A tryptophan, set in a loop rich in glycine and alanine, is the most distinctive residue of the site studied here on aminoglycoside adenylyltransferase. The binder is a 65-residue helical minibinder. All structures and binding effects described are predicted by computation, and none is measured in the laboratory.

Target sequence: MTVSSDADKQLALIVEVQDLARELGIEVWLRGGWAMDFYLGRVTREHVDVDWFAWAEDAPALTVAFAARGFVRLARAPAEQQLDYTTGDVELGFAFLARDPEGHVIVAGGPWAGARWPDGMLDTPPGKLAGVSCPIISPEAQIEIKLMTPVWRPHRPRRPKDAEDIERLREGLAR

Starting binder sequence: MRFDDDVLEKAFSLLAEKGGDLKAAVEEIRRNAESGEDPELYREMLEALRVIFPERYEKAEKELQ

This is the structural model for those sequences.
């Protein structure tokens, strides 16, 4: 018997969130480390959590739905910026998007509200991993966002995994 | 990718060093561009900050006038 990994629990959660989004009629996209793995088609490393983008107008529906399913909210950021949850086993979060008057996808809330997300971020085919298909942000946007990490978290050191992820993503783009 | 990784990394690292203060970052990038060693790099860094943070960049420009 193989010891169940956090990856198996996180993949199951990804499927559950997709099913929930479909039931609610809302759009979600993977971001962060799982978006990279879904782009590359393999699990490249351990991931801490499952990160998503969603539209800000869908935050109330997500809040109600996750509370009804027994997810516990983690009060880590203002709700207009991000919602974080735990199942006790796995953590997930939604960072919220909006559009500016010109149609650019922007940060919806928080201290960086109005900052532009990378062009074409939402205009890529879904990623595929282990028989699961899931909307993801584009690999180019993933790279840019990882380069921006020191801006979003100015008092945290740059993480070594970000550089490694950027290299993986660039190799994937070169294929 | 609209900008080279090096341009983005340098621009974002400088902005982070300034605690997210875009005015301070723009001011330093402009000074470095005037030093003449690699002015195209610094112009690209400014353009990246302008494209990504348009409202903050506009405010910074007004305050630096």
């Amino acid at each position: 018997m193989t010891v169940s990994s956090d990856a198996d629990k996180q993949l199951a959660l990804i499927v559950e969130v997709q099913d929930l989004a479909r039931e609610l009629g809302i759009e979600v996209w993977l971001r962060g480390g799982w978006a990279m793995d879904f782009y590359l088609g393999r699990v490249t490393r351990e991931h801490v959590d499952v990160d998503w983008f969603a539209w800000a107008e869908d935050a109330p529906a997500l809040t109600v739905a996750f509370a009804a399913r027994g997810f516990v909210r983690l009060a880590r950021a203002p709700a207009e910026q991000q919602l974080d949850y735990t199942t006790g086993d796995v953590e997930l979060g939604f960072a919220f998007l909006a559009r500016d008057p010109e149609g650019h996808v922007i940060v919806a809330g928080g201290p960086w509200a109005g900052a532009r997300w990378p062009d074409g971020m939402l205009d890529t085919p879904p990623g595929k991993l282990a028989g699961v298909s899931c909307p993801i942000i584009s690999p180019e946007a993933q790279i840019e966002i990882k380069l921006m990490t020191p801006v979003w978290r100015p008092h945290r050191p740059r993480r070594p995994k970000d550089a490694e992820d950027i290299e993986r993503l660039r190799e994937g783009l070169a294929r | 990718m609209r900008f080279d990784d090096d341009v983005l990394e340098k621009a974002f690292s400088l902005l982070a060093e300034k605690g997210g203060d875009l005015k301070a970052a723009v001011e330093e990038i402009r000074r470095n561009a005037e030093s003449g060693e690699d002015p195209e790099l610094y112009r690209e860094m400014l353009e990246a900050l302008r494209v990504i943070f348009p409202e903050r960049y506009e405010k910074a420009e007004k305050e630096l006038q």

The tryptophan, W112, belongs to a target loop running from P111 to R116. The site also includes a helical surface, where hydrophobic I143, L147, M148 and V151 are accompanied by charged E144 and R170. In the starting model, binder helix 1 lies along that surface, while the end of helix 3 and the start of helix 4 meet the loop. Each trial applies its substitutions to the working design, the best binder so far, and is compared with it.

## Trial 1: P54G

The predicted effect of P54G on affinity is strongly detrimental. Binder P54, at the start of helix 4, rests against target R116, whereas the glycine variant cannot be placed on the target with confidence. Glycine removes the ring and frees a backbone that proline restrains, so the loss may involve both contact surface and local rigidity.

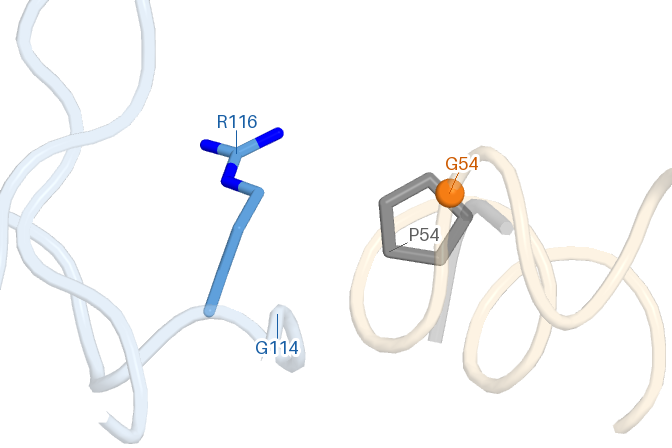
P54G beside target G114 and R116, with the old side chain in gray, the new one in orange and target residues in blue. Here and below, any dashes link polar atoms that lie close in one sampled model; some don't hold up in repeat predictions, and the text doesn't count them.

## Trial 2: F53E

The F53E variant is predicted to bind much less avidly than the working design. Binder F53, in the loop between helices 3 and 4, lies against target W112 and A115. With glutamate there, no reliable complex emerges. A carboxylate is costly to remove from water and is probably a poor substitute for an aromatic ring against these nonpolar side chains.

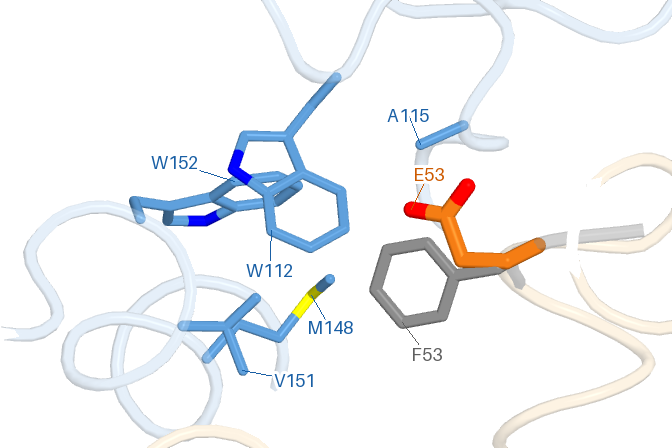
F53E laid onto the earlier design's pose, with target W112, A115, M148, V151 and W152.

## Trial 3: A16Y/G20L

A16Y/G20L leaves a far weaker binder in the prediction. Binder A16 in helix 1 contacts target P150, and G20 in the following loop only grazes target W112. The variant has no dependable binding mode. Both substitutions add considerable bulk, which suggests crowding, but this trial cannot apportion the loss between them.

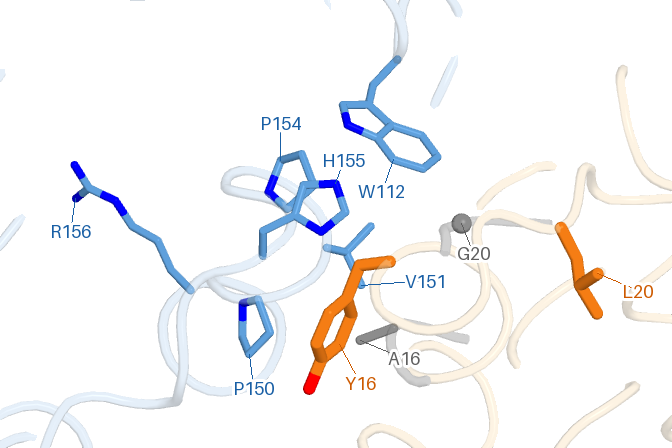
A16Y/G20L near target W112, P150, V151, P154 and H155.

## Trial 4: E9D/P54E

For E9D/P54E, the computed binding call is weakened relative to the working design. Binder position 9, in helix 1, keeps its contact with target L147. The new E54 still lies against target R116 and adds a salt bridge to it, while binder R56 gains a hydrogen bond to the backbone of target A113.

However, E54 also comes close to the like charge of target D100. That repulsion, the missing proline ring or the shorter side chain at position 9 may outweigh the new bonds. A salt bridge has to be judged together with the other charges around it.

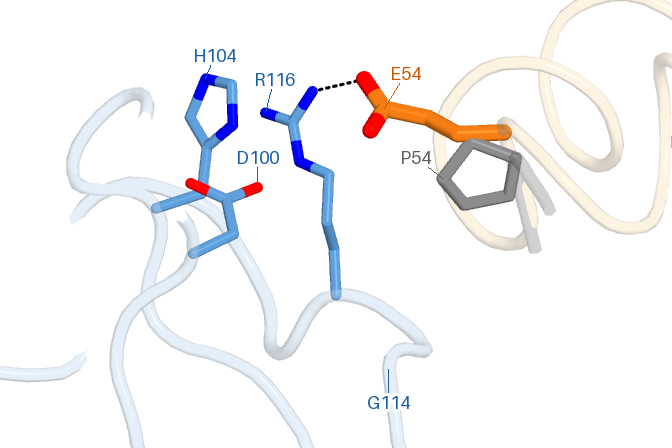
P54E among target D100, H104, G114 and R116.

## Trial 5: V51K

The predicted verdict on V51K is essentially unchanged binding. Binder V51 in helix 3 makes only marginal contact with target R116, and the lysine reaches target D119 to form a salt bridge. At the binder's N-terminus, R2 gains contact with target E140, while M1 loses E140 and I143. These changes may cancel, or the new ion pair may be worth little in competition with water. The substitution is not kept.

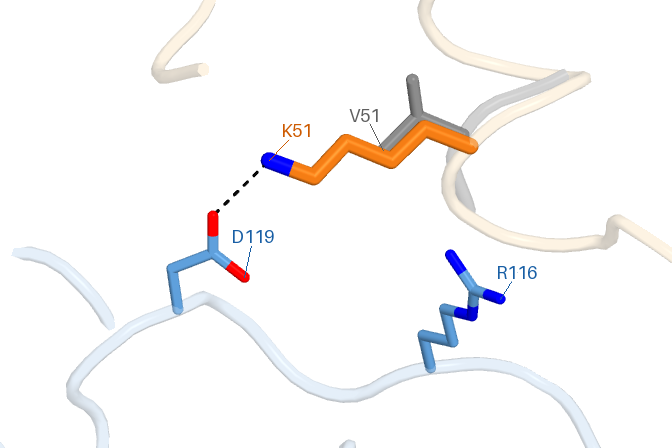
V51K with target R116 and D119.

## Trial 6: L8F

In summary, L8F is a large predicted setback. Binder L8 in helix 1 fits against target E144 and L147, and the phenylalanine variant fails to settle into a credible pose. Since both side chains are hydrophobic, shape is the likely problem: a broad, rigid ring may not fit the space that leucine occupies between the helices.

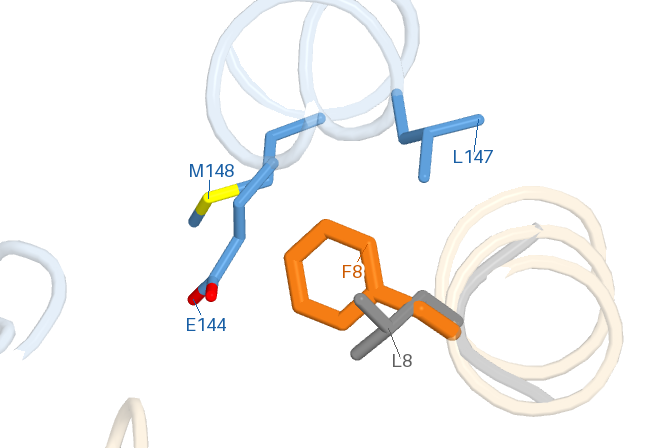
L8F laid onto the earlier design's pose, beside target E144, L147 and M148.

## Trial 7: L8F/G20Y

The expected effect of L8F/G20Y on affinity is severely detrimental. The pair replaces the binder leucine that meets target E144 and L147 and the glycine at the edge of target W112, and the resulting placement is again uncertain. L8F alone produces a loss of this kind, so the trial shows only that G20Y does not rescue it.

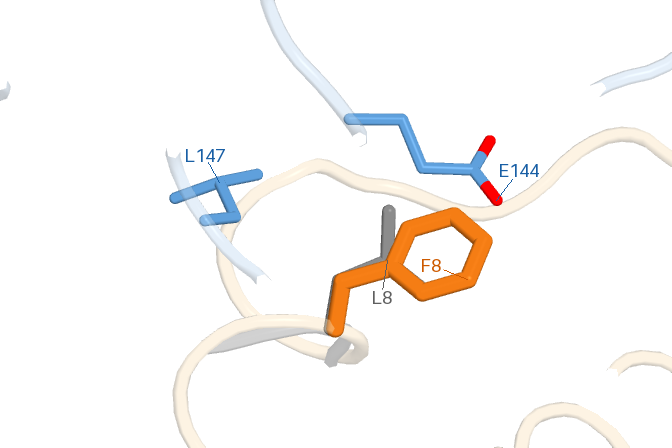
L8F from the double variant, laid onto the earlier design's pose, beside target E144 and L147.

## Trial 8: D5E

The D5E variant is predicted to bind much more avidly than the working design. Binder D5, near the start of helix 1, contacts target L147 and forms a salt bridge with target R170. Glutamate preserves both interactions and also reaches target I143, and binder M1 gains contact with target E144.

The extra methylene plausibly lets the side chain cover more hydrophobic surface while still presenting its charge to the arginine. Glutamate also generally suits the body of a helix better than aspartate does. D5E enters the working design.

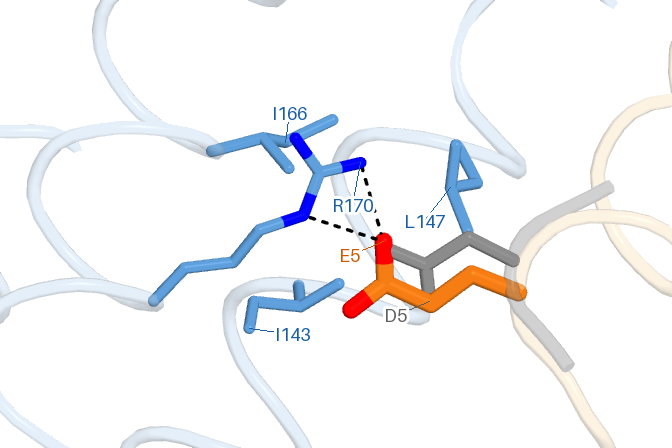
D5E with target I143, L147, I166 and R170.

## Trial 9: L8K/F12M

L8K/F12M leaves the binder far weaker by prediction. Binder L8 meets target E144 and L147, and F12, a helical turn further on, covers target L147, M148 and V151. No trustworthy complex is obtained after their replacement. Although lysine could in principle pair with E144, it brings a charge next to the hydrophobic patch, and methionine gives up the flat aromatic surface. Either change could be responsible.

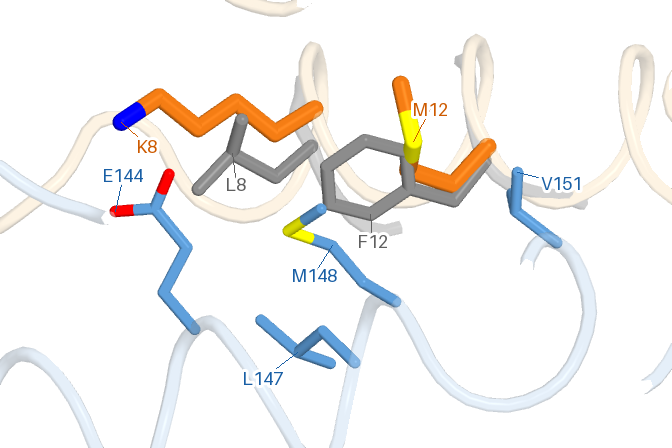
L8K/F12M facing target E144, L147, M148 and V151.

## Trial 10: R2Q/F12Y

The predicted call for R2Q/F12Y is weaker binding than the working design. In that design, binder R2 in the N-terminal loop lies against target P118 and D119 and forms a salt bridge with target E144. Glutamine retains only a faint contact with D119.

Binder Y12 keeps the phenylalanine's contacts with target L147, M148 and V151 and adds a hydrogen bond to E144, but binder L8 loses contact with L147. The lost arginine interactions or a disturbance of helix 1 packing could explain the result, and the two are not separated here.

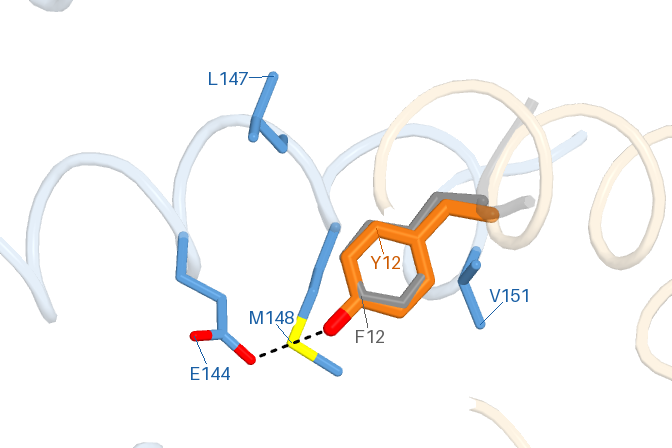
F12Y with target E144, L147, M148 and V151.

## Trial 11: G20L

The modelled verdict on G20L is reduced binding. Where binder G20 merely brushes target W112, leucine makes contact with target W112, V151 and P154. Meanwhile binder L15 loses its hold on V151. The leucine may therefore displace existing packing, and the loop may also need a backbone conformation that comes more easily to glycine. The loss is smaller than with A16Y/G20L, which hints that A16Y contributes there, although that trial lacks D5E.

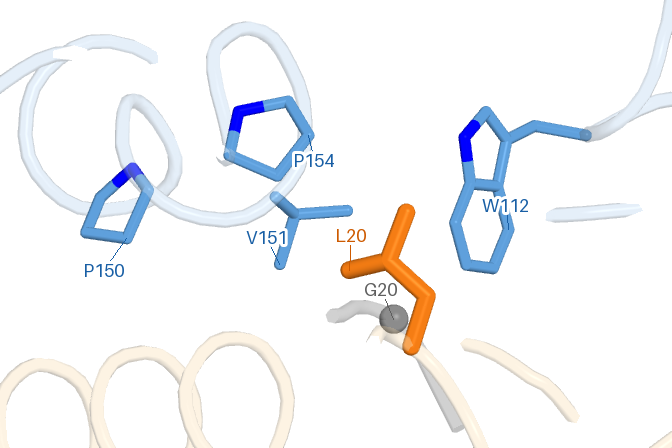
G20L against target W112, P150, V151 and P154.

## Trial 12: E9K

Overall, E9K amounts to a major setback in the prediction. Binder E9 in helix 1 lies against target L147, and the lysine variant has no well-defined position on the target. Lysine could supply a similar aliphatic contact, so charge reversal is the more likely cause. Target R158 and R170 lie in this region and would tend to repel a positive side chain.

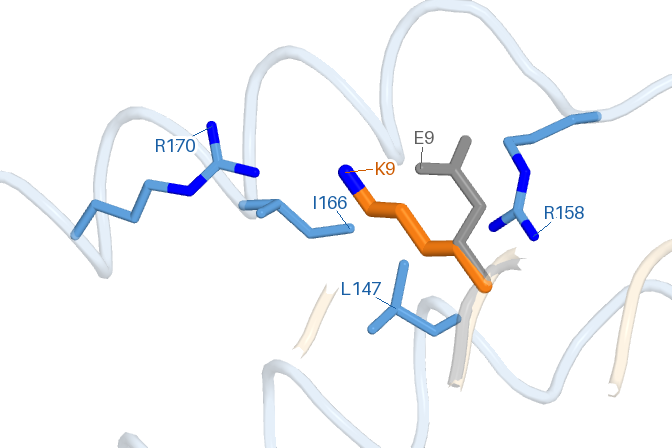
E9K laid onto the earlier design's pose, with target L147, R158, I166 and R170.

## Trial 13: R2V

The computed effect of R2V on affinity is strongly detrimental. Binder R2 supplies contacts with target P118 and D119 and the salt bridge to target E144, and with valine the complex is no longer modelled reliably. A short, uncharged side chain presumably can neither reach these residues nor complement their negative charge.

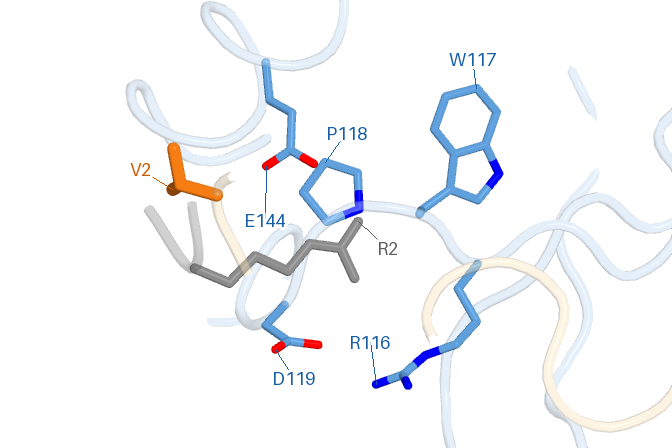
R2V near target R116, W117, P118, D119 and E144.

## Trial 14: A16R

The A16R variant is expected to bind far less avidly than the working design. Binder A16 sits against target P150, and the arginine variant yields no convincing arrangement of the two proteins. Limited room would explain both this result and the loss with A16Y/G20L. Positive charge near target R156 and R158 may add a further penalty.

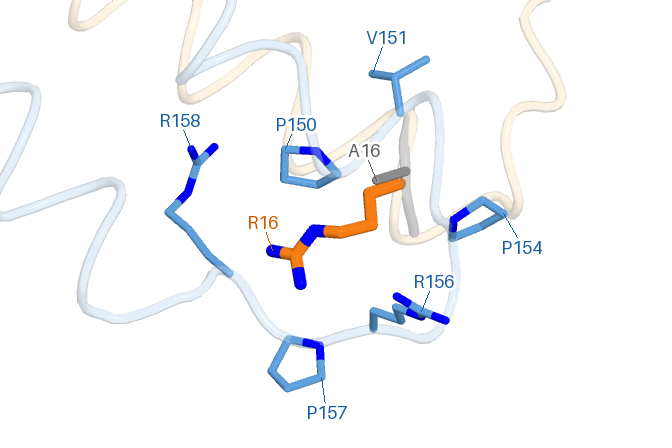
A16R laid onto the earlier design's pose, near target P150, V151, P154, R156 and R158.

## Trial 15: R2I

R2I leaves a much weaker binder, according to the prediction. Isoleucine forms no persistent contact with the target, so the interactions of binder R2 with target P118, D119 and E144 all disappear. Together with R2V, and consistent with R2Q/F12Y, this suggests that the position benefits from a long, positively charged side chain.

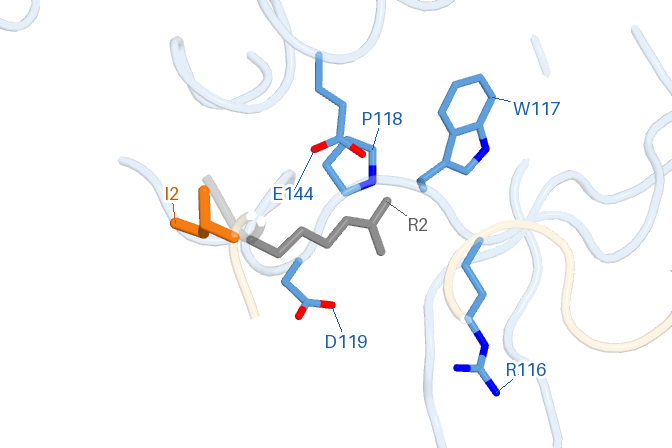
R2I near target R116, W117, P118, D119 and E144.

## Trial 16: I52K

For I52K, the predicted binding call is improved relative to the working design. Binder I52, at the end of helix 3, forms a hydrogen bond from its backbone to that of target R116. Lysine preserves this bond and adds a salt bridge with target E144.

Binder R2 gives up its own salt bridge to E144, and M1 loses contact with target I143 and E144. The acidic residue thus changes partners. A charge delivered from a helix, already tied to the target through its backbone, may be better positioned than one from a flexible terminus. I52K joins D5E in the working design.

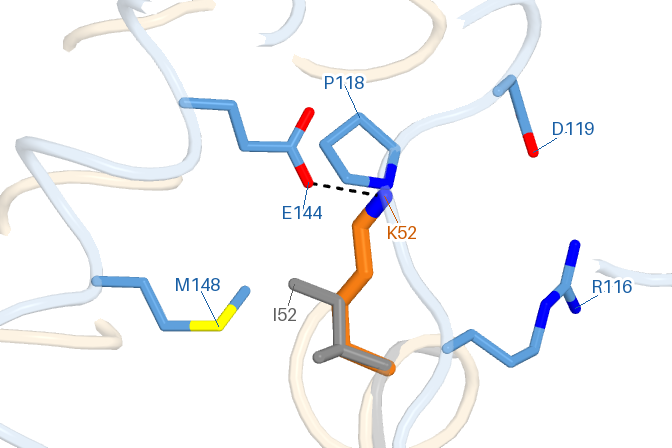
I52K with target R116, P118, D119, E144 and M148.

## Trial 17: N32L/K52S

The computed verdict on N32L/K52S is sharply reduced binding. Binder N32 in helix 2 has no lasting target contact, whereas K52 provides the backbone hydrogen bond to target R116 and the salt bridge to target E144. The variant cannot be positioned with any certainty.

Serine cannot form the salt bridge, but neither can the original isoleucine, which supports a defined complex. The loss of side-chain bulk, or an effect of N32L on the binder's fold, may therefore also contribute.

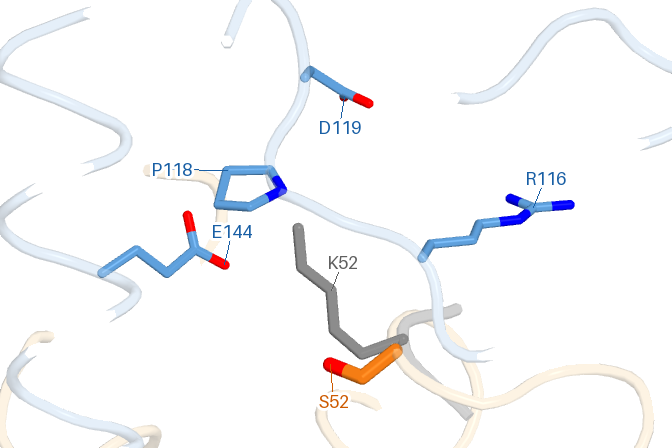
K52S near target R116, P118, D119 and E144.

## Trial 18: A16G/R56H

In summary, A16G/R56H is a predicted improvement. Binder G16 trades the alanine's contact with target P150 for light touches on target P150, V151, P154 and H155. In helix 4, binder H56 reproduces the arginine's hydrogen bond to the backbone of target P111 and its contact with target W112.

The gains appear elsewhere in helix 1. Binder E9 forms a backbone hydrogen bond with target R158, S13 also hydrogen bonds to R158, and L15 now contacts W112. Removing the methyl group may let the helix settle closer to the target, but neither substitution is tested alone. Both are carried forward.

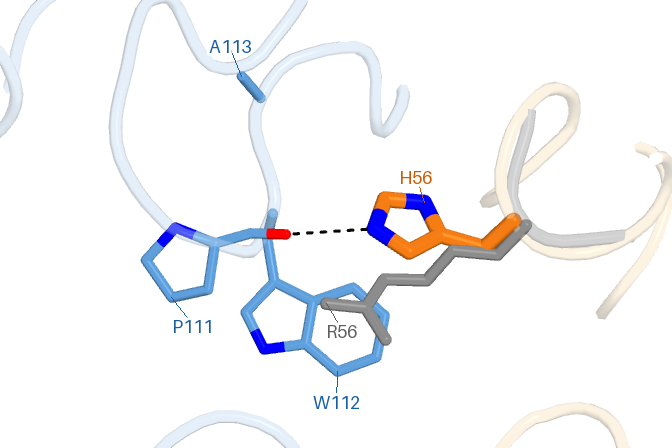
R56H with target P111, W112 and A113.

## The final design

The best design overall is D5E/A16G/I52K/R56H. Its interface is modelled with confidence, and it is predicted to bind far better than the starting design.

Final binder sequence: MRFDEDVLEKAFSLLGEKGGDLKAAVEEIRRNAESGEDPELYREMLEALRVKFPEHYEKAEKELQ

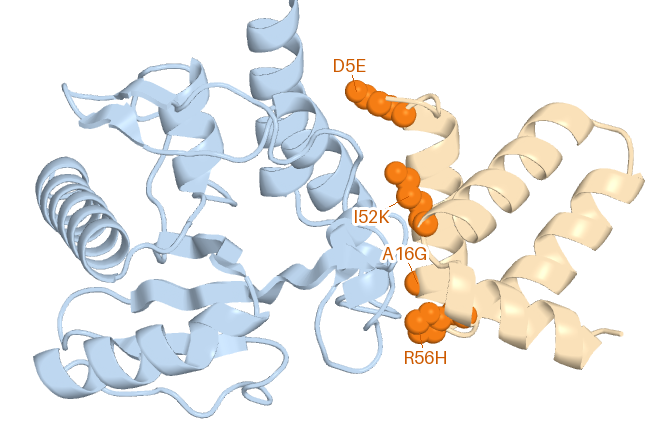
The whole final complex, with the target in pale blue, the binder in pale orange and side chains that differ from the start as orange spheres.

## What the predictions favor

On the target's helical surface, the predictions favor closely fitted hydrophobic side chains with complementary charges alongside. Binder F12 covers target L147, M148 and V151, with leucine at position 8 beside it. Glutamate at binder position 5 spans target I143 and L147 and pairs with R170, while E9 and S13 engage target R158. Lysine at binder position 52 pairs with target E144 and keeps the backbone bond to R116. Arginine is the preferred residue at binder position 2, although it is tested only before K52 takes over that pairing.

Around target W112, the models favor nonpolar contacts from binder L15, L22 and F53, with histidine or arginine at position 56 bonding to the backbone of target P111. Proline is preferred at binder position 54, against target R116, and positions 16 and 20 appear best kept small.

The predictions argue against phenylalanine at binder position 8, positive charge at 9, bulk at 16 or 20, an acid at 53, glycine at 54 and branched aliphatic residues at 2. An added salt bridge or hydrophobic contact is not enough to raise predicted affinity, particularly when it comes with a nearby like charge or displaces existing packing.